Nonpolar and charged contacts in a minibinder for an Acinetobacter DUF4468 protein

A site that mixes nonpolar and charged groups poses two problems at once: a binder must cover the greasy side chains while leaving neighboring charges with either water or a suitable partner. The target here, a DUF4468 domain-containing protein from Acinetobacter, presented such a mixture across helices and loops. All structures were computer models, and each effect on binding was a prediction from the modelled interface, not a measurement.

Target sequence: MRNLLIGSMFGLLSFSTFAQQVPISEYVEVVDLPNMTKSQIFNSSKMWVAKSFKSSNSVVQYEDAATGTIIGKGNMQFPCQGAWSCLAHKEDLLLFTIKVDTKDNKARISFNDMSMKINTKGTTKFVPAGQEIQTVSDKDNEVIQTGLKKIVQDFKSGIQAESSSTDW

Starting 65-residue minibinder: NEEEEEELEDEIFEEFQRLFEEKYEEEEDISEEEREEQKRKIAFKFEYFKDPEDFLEYIKKELKQ

Predicted starting complex, target first:
Amino acid sequence: MRNLLIGSMFGLLSFSTFAQQVPISEYVEVVDLPNMTKSQIFNSSKMWVAKSFKSSNSVVQYEDAATGTIIGKGNMQFPCQGAWSCLAHKEDLLLFTIKVDTKDNKARISFNDMSMKINTKGTTKFVPAGQEIQTVSDKDNEVIQTGLKKIVQDFKSGIQAESSSTDW
Amino acid sequence: NEEEEEELEDEIFEEFQRLFEEKYEEEEDISEEEREEQKRKIAFKFEYFKDPEDFLEYIKKELKQ
């Protein structure tokens, strides 16, 4: 049912039925890693990054042990959430740059330069399958943020597990 | 409120599934892959509607033809 009252006031077209598209938000989190040195965290983080994501090439693109910095490029299945999101993005990928900065007892994980690779034909924005888009709705931004938060939780658990295996 | 909106979105999803199955039972000429692509095409538009009721109206128009 459509209410037509707004149409009678010229110059009022302030209401839109469509959600705004915005750049994919970066995600940054500092993780506490007690009882681990910078060197332990750096080595475990490099291993974790190399093992955790897909890429057509090596995920790790840059590493510098002196500064404790790792930069990678990878992708993962779009971290969909809920019936509509998972139906819409079942075949889609989230592409990203990941940066890990390490210090004694902590790491900072940053996801940025993100895009979504669309594998669905005939998308609403005339984007062919295989295209990468860098703008999404606020709903998809929230879904991505939540998914990346879970990935950082996996990082924390994985780093602690890797540290144990290297202390033999 | 967000909880009420989430419930409405789930109700719309159930109605979408019902209407989709009704339409594509009558149109037996498409492959399973094409059916899934049509579902995803409609689902992708979910994020472009601010008002869930407007999206339901879109679904009804899209699937009645």
């Amino acid at each position: 049912m459509r209410n037509l009252l707004i149409g009678s006031m010229f110059g009022l077209l302030s209401f839109s039925t469509f959600a705004q598209q915005v750049p994919i938000s970066e995600y940054v989190e500092v993780v506490d890693l007690p009882n681990m040195t910078k060197s332990q965290i750096f080595n475990s983080s490099k291993m974790w990054v190399a093992k955790s994501f897909k890429s057509s090439n090596s995920v790790v693109q840059y590493e510098d042990a002196a500064t404790g910095t790792i930069i990678g490029k990878g992708n993962m299945q779009f971290p969909c959430q809920g019936a509509w999101s998972c139906l819409a993005h079942k075949e889609d990928l989230l592409l990203f740059t990941i940066k890990v900065d390490t210090k004694d007892n902590k790491a900072r994980i940053s996801f940025n330069d993100m895009s979504m690779k669309i594998n669905t034909k005939g998308t609403t924005k005339f984007v062919p399958a295989g295209q990468e888009i860098q703008t999404v709705s606020d709903k998809d931004n929230e879904v991505i943020q939540t998914g990346l938060k879970k990935i950082v939780q996996d990082f924390k658990s994985g780093i602690q597990a890797e540290s144990s295996s290297t202390d033999w | 409120n967000e909880e009420e909106e989430e419930e409405l979105e789930d109700e719309i999803f159930e109605e979408f599934q019902r209407l989709f199955e009704e339409k594509y039972e009558e149109e037996e000429d498409i492959s399973e892959e094409e059916r899934e692509e049509q579902k995803r095409k409609i689902a992708f538009k979910f994020e472009y509607f601010k008002d869930p009721e407007d999206f339901l109206e879109y679904i009804k128009k899209e699937l009645k033809q």

In the starting model, binder residues from all three helices gathered around target W84, with F13 and F16 of the first helix also touching target L87. The binder's second helix ran past target H89, K121 and D140, and the loop after it lay along target T17 to A19. Each round mutated the best design so far and was compared with it.

The first round tested F13L, which ranked worse. In the binder's first helix, phenylalanine had spanned target A83, W84 and L87, whereas leucine reached only W84. The smaller side chain probably covered too little of this nonpolar patch, and F13 was retained.

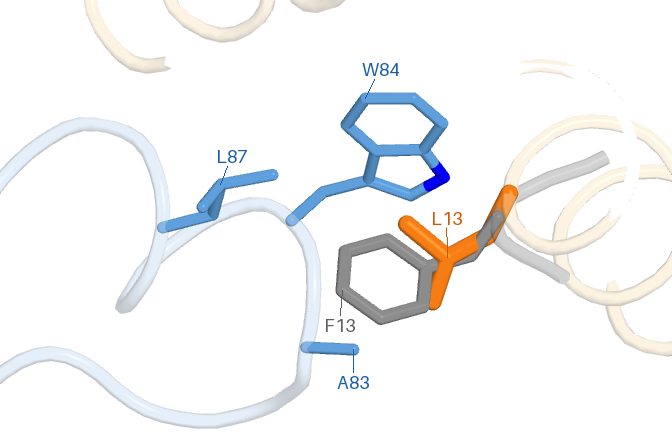
F13L beside target A83, W84 and L87, with the old side chain in gray, the new one in orange and target residues in blue. Throughout, dashed lines are the polar contacts of just the one model drawn; the text follows the consensus of the predictions, so the two can differ.

Y48Q, in the second helix, was expected to enhance affinity and was carried forward. Both residues made a main-chain hydrogen bond with target A19, but the side-chain contact moved from target Q21 to F126. Binder R40 also gained a salt bridge to target E91, while binder F44 lost some packing. These mixed changes offered no single explanation.

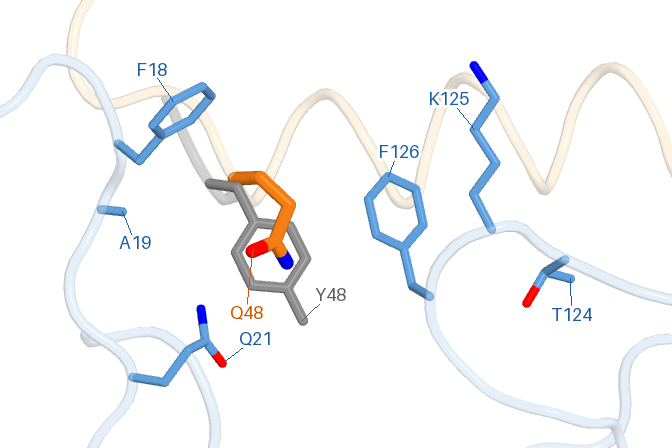
Y48Q with target A19, Q21 and F126 among the surrounding residues.

E53L was predicted to be neutral and was not kept. Neither glutamate nor leucine made a lasting target contact from this third-helix position, so the added nonpolar surface apparently had nothing to cover.

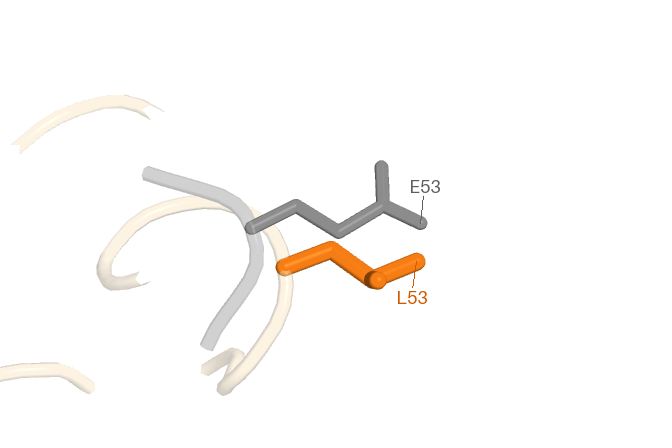
E53L, with no target residue near enough to be drawn.

Next came E5Y, which ranked worse and was discarded. In the best design so far, this first-helix glutamate formed a salt bridge with target K139. Tyrosine made no persistent contact in its place, suggesting that the charge pairing had been useful.

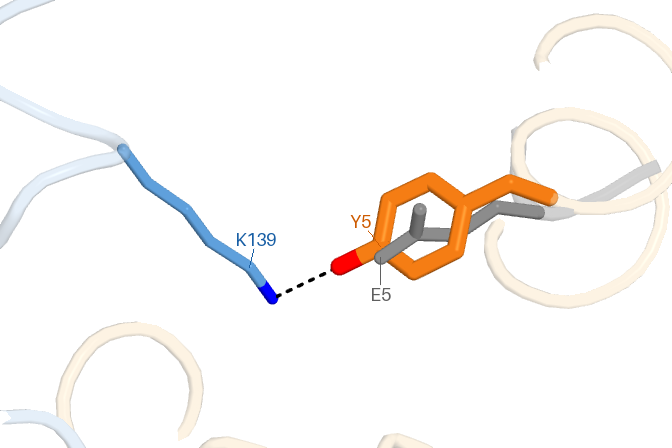
E5Y and target K139.

E47S was predicted to be beneficial and joined Y48Q in the best design so far. The second-helix glutamate had hydrogen-bonded to target H89, but it also placed a negative charge near target D140. Serine instead hydrogen-bonded to D140 and, through its backbone, to target S137. Replacing a repulsion with a small, neutral hydrogen-bond donor was a plausible source of the gain.

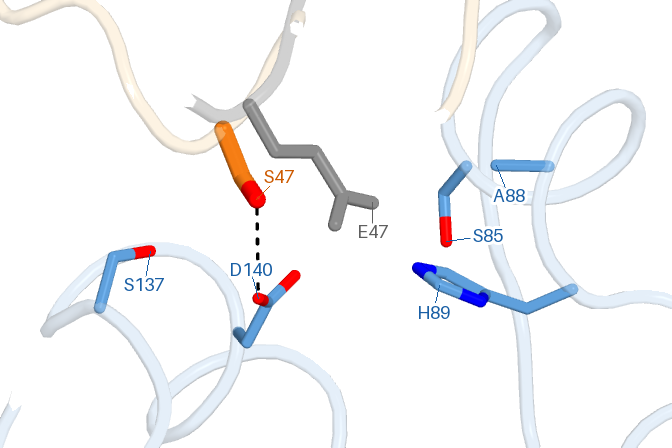
E47S near target H89, S137 and D140.

With K41R, the ranking was essentially unchanged, and lysine stayed. Both long, positive side chains rested against target F126 from the second helix, and the guanidinium group found no additional partner.

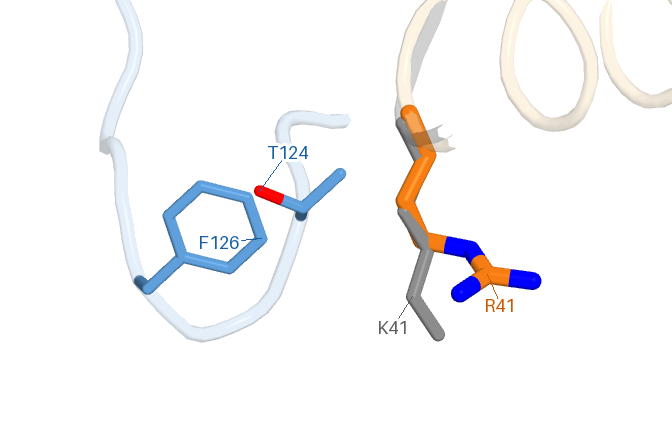
K41R beside target T124 and F126.

The pair F44R and F46Q, both in the second helix, was predicted to be neutral and was set aside. Binder F44 had contacted target H89, I118 and F126. Arginine kept I118, formed a salt bridge with target D92 and hydrogen-bonded to the backbone of target A88, so polar gains may have offset lost packing. At binder position 46, glutamine lay against target W84 as phenylalanine had.

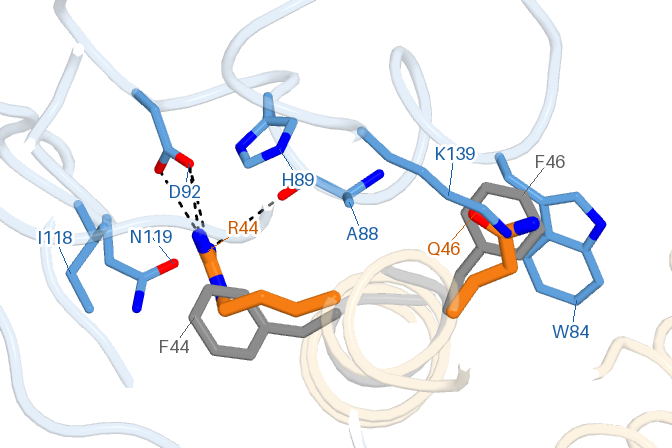
F44R and F46Q with target W84, A88, H89, D92 and I118.

S47E together with Q48D ranked far worse, and neither was kept. Binder position 47 gave up its hydrogen bonds to target S137 and D140 and again brought a negative charge close to D140. Aspartate at binder position 48 lost the main-chain bond to target A19 and had no stable contact. Renewed repulsion fitted the earlier result at position 47, but the loss could not be divided between the two mutations.

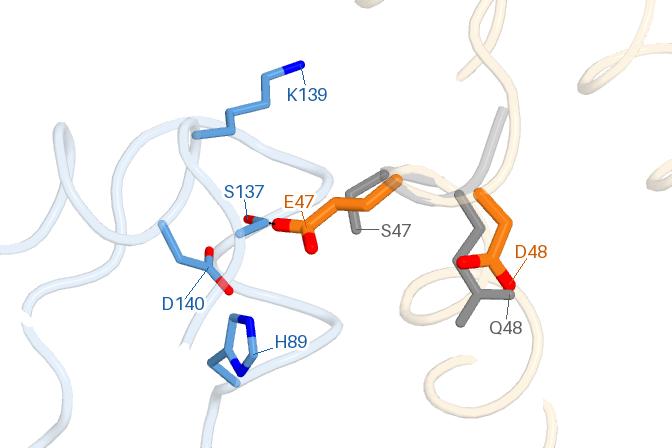
S47E and Q48D near target H89, S137, K139 and D140, with the old binder superimposed on the new pose.

E9A, in the first helix, was expected to reduce affinity and was rejected. Alanine preserved the backbone hydrogen bond to target W84 but could not form the salt bridge with target K139. As at binder position 5, removing an acidic partner of this lysine appeared costly.

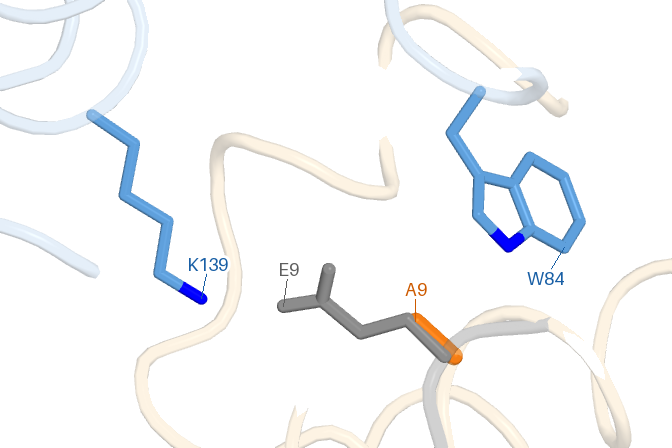
E9A with target W84 and K139.

R40N ranked about the same, so R40 remained. From the second helix, arginine had paired with target D92 and hydrogen-bonded to the backbone of target N119. Asparagine instead touched target T120 and bonded to the backbone of target K121, while binder E33 and E36 gained salt bridges to target K121 and K90. One polar network seemed able to stand in for another.

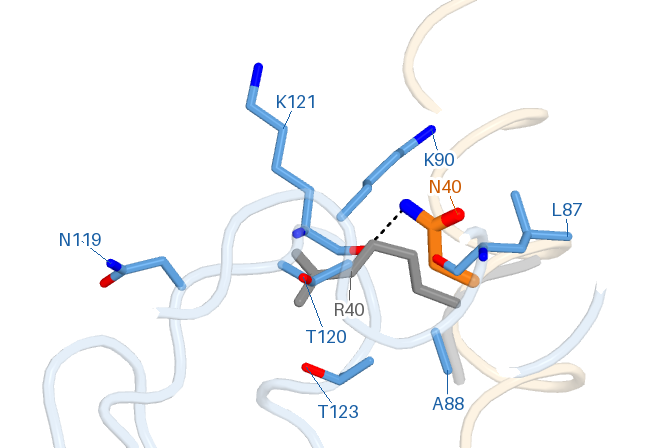
R40N near target N119, T120 and K121.

F13I was predicted to be deleterious and was dropped. Isoleucine held on to target A83 and W84 but, like leucine, missed L87. Both substitutions suggested that the reach of the aromatic ring mattered here, beyond nonpolar character alone.

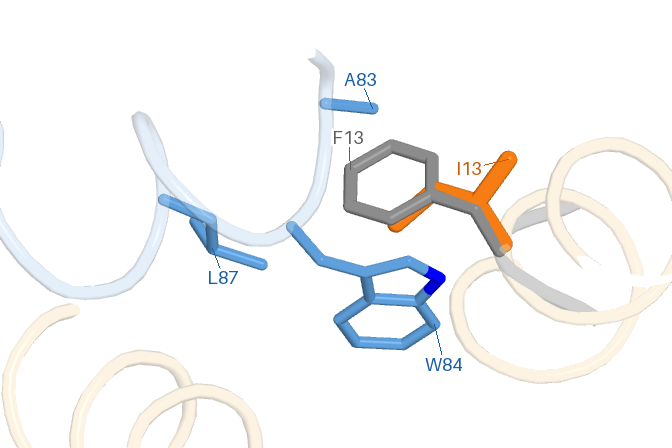
F13I against target A83, W84 and L87.

K50T, in the loop after the second helix, made no appreciable difference to the ranking and was not adopted. Threonine kept the main-chain bond with target T17 and the packing on target F18 and A19. It lost contact with target S16 but added a hydrogen bond to the T17 backbone. An interaction that relied largely on main-chain atoms would explain this tolerance.

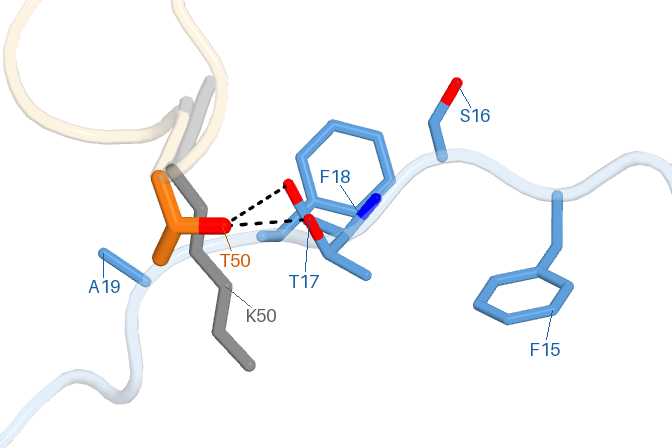
K50T alongside target S16, T17, F18 and A19.

F44R on its own was predicted to be neutral and was not retained. Arginine exchanged the ring's contacts with target H89, I118 and F126 for packing on target A88 and a salt bridge to target D92, apparently an even trade in this design.

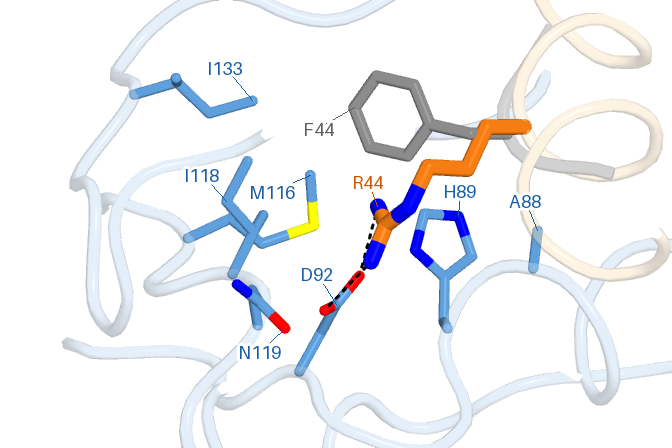
F44R with target A88, H89, D92 and I118.

Combining E36Y with F46Q gave a design that ranked better, and both mutations were carried forward. In the second helix, E36 had only grazed target L87. Tyrosine packed against L87 and target E91 and hydrogen-bonded to E91, a good use of a nonpolar ring tipped with a hydroxyl. Binder Q46 maintained contact with target W84, and binder E34 gained hydrogen bonds to target T124. The new contacts made Y36 an attractive explanation, but it was never tested alone.

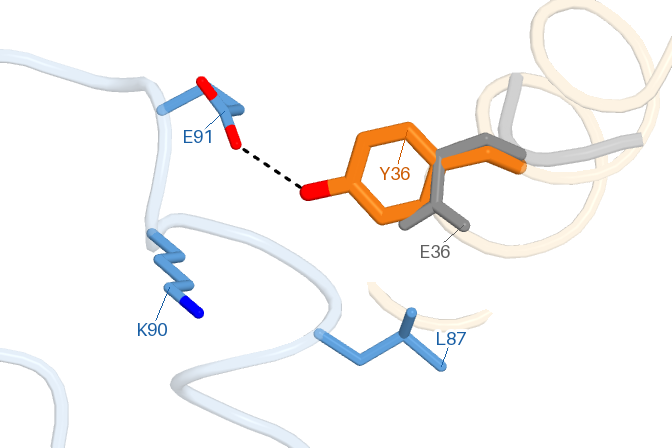
E36Y beside target L87, K90 and E91.

F44R was then applied to this new design, where it ranked worse and was rejected. Binder F44 now touched target V127 and I133 as well as H89, I118 and F126. Arginine again paired with target D92 and bonded to the target A88 backbone, but of the ring's partners it kept only I118. Binder E34 also lost its hydrogen bonds to target T123 and T124. With phenylalanine more fully enclosed, the previously neutral exchange probably sacrificed more than it returned.

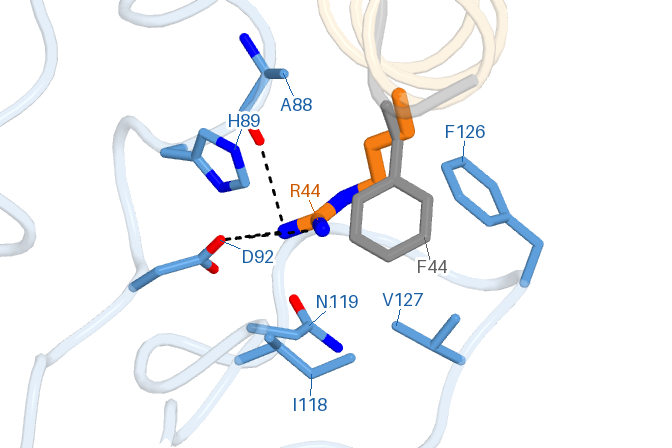
F44R among target A88, H89, D92, I118, F126 and V127.

E33W was expected to reduce affinity and was not kept. Tryptophan preserved this second-helix position's contact with target K121 and added target T123, but neighboring binder E34 lost its hydrogen bonds to target T123 and T124. The bulky ring may have disturbed that polar arrangement.

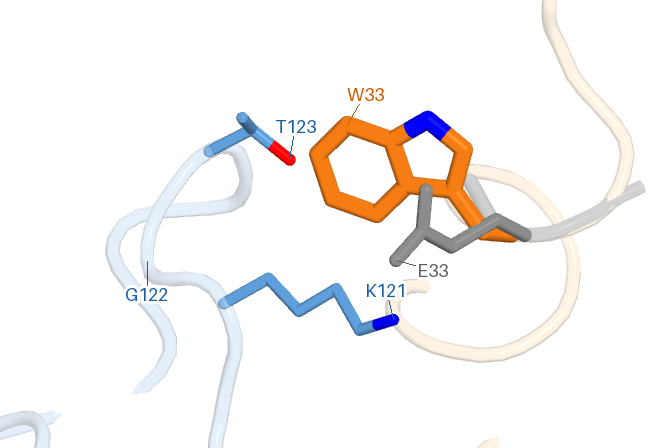
E33W beside target K121, G122 and T123.

The best design overall carried E36Y, F46Q, E47S and Y48Q. It ranked far better than the starting binder, and its interface was predicted with confidence.

Final sequence: NEEEEEELEDEIFEEFQRLFEEKYEEEEDISEEERYEQKRKIAFKQSQFKDPEDFLEYIKKELKQ

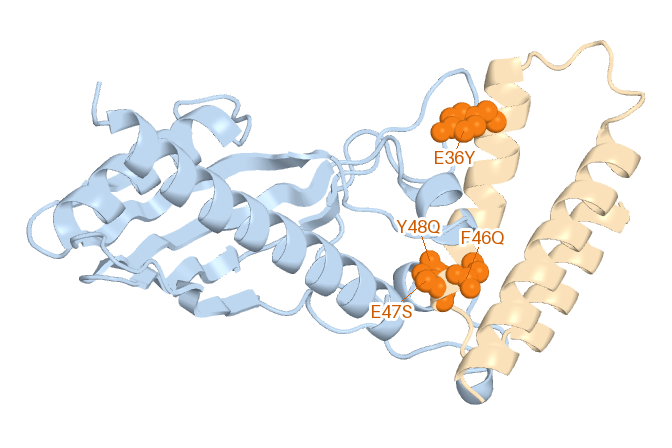
The final complex, with the target in pale blue, the binder in pale orange and side chains that differ from the start as orange spheres.

For this target, the predictions favored broad nonpolar coverage of W84 and L87, with binder F13 preferred to leucine or isoleucine and accompanied by F16. They also favored binder F44 once it was enclosed by target H89, I118, F126, V127 and I133. Around these contacts, the preferred pattern was glutamate at binder positions 5 and 9 near target K139, serine at binder position 47 beside target D140, and glutamine at binder position 48, whose backbone paired with target A19. Binder Y36, against target L87 and E91, was favored in combination with Q46. Binder positions 40, 41, 50 and 53 tolerated the substitutions tried. The changes predicted to be worth avoiding were shrinking F13, replacing the enclosed F44 with arginine, removing the acidic partners of target K139, placing a carboxylate beside target D140 and putting tryptophan at binder position 33, next to the hydrogen bonds with target T123 and T124.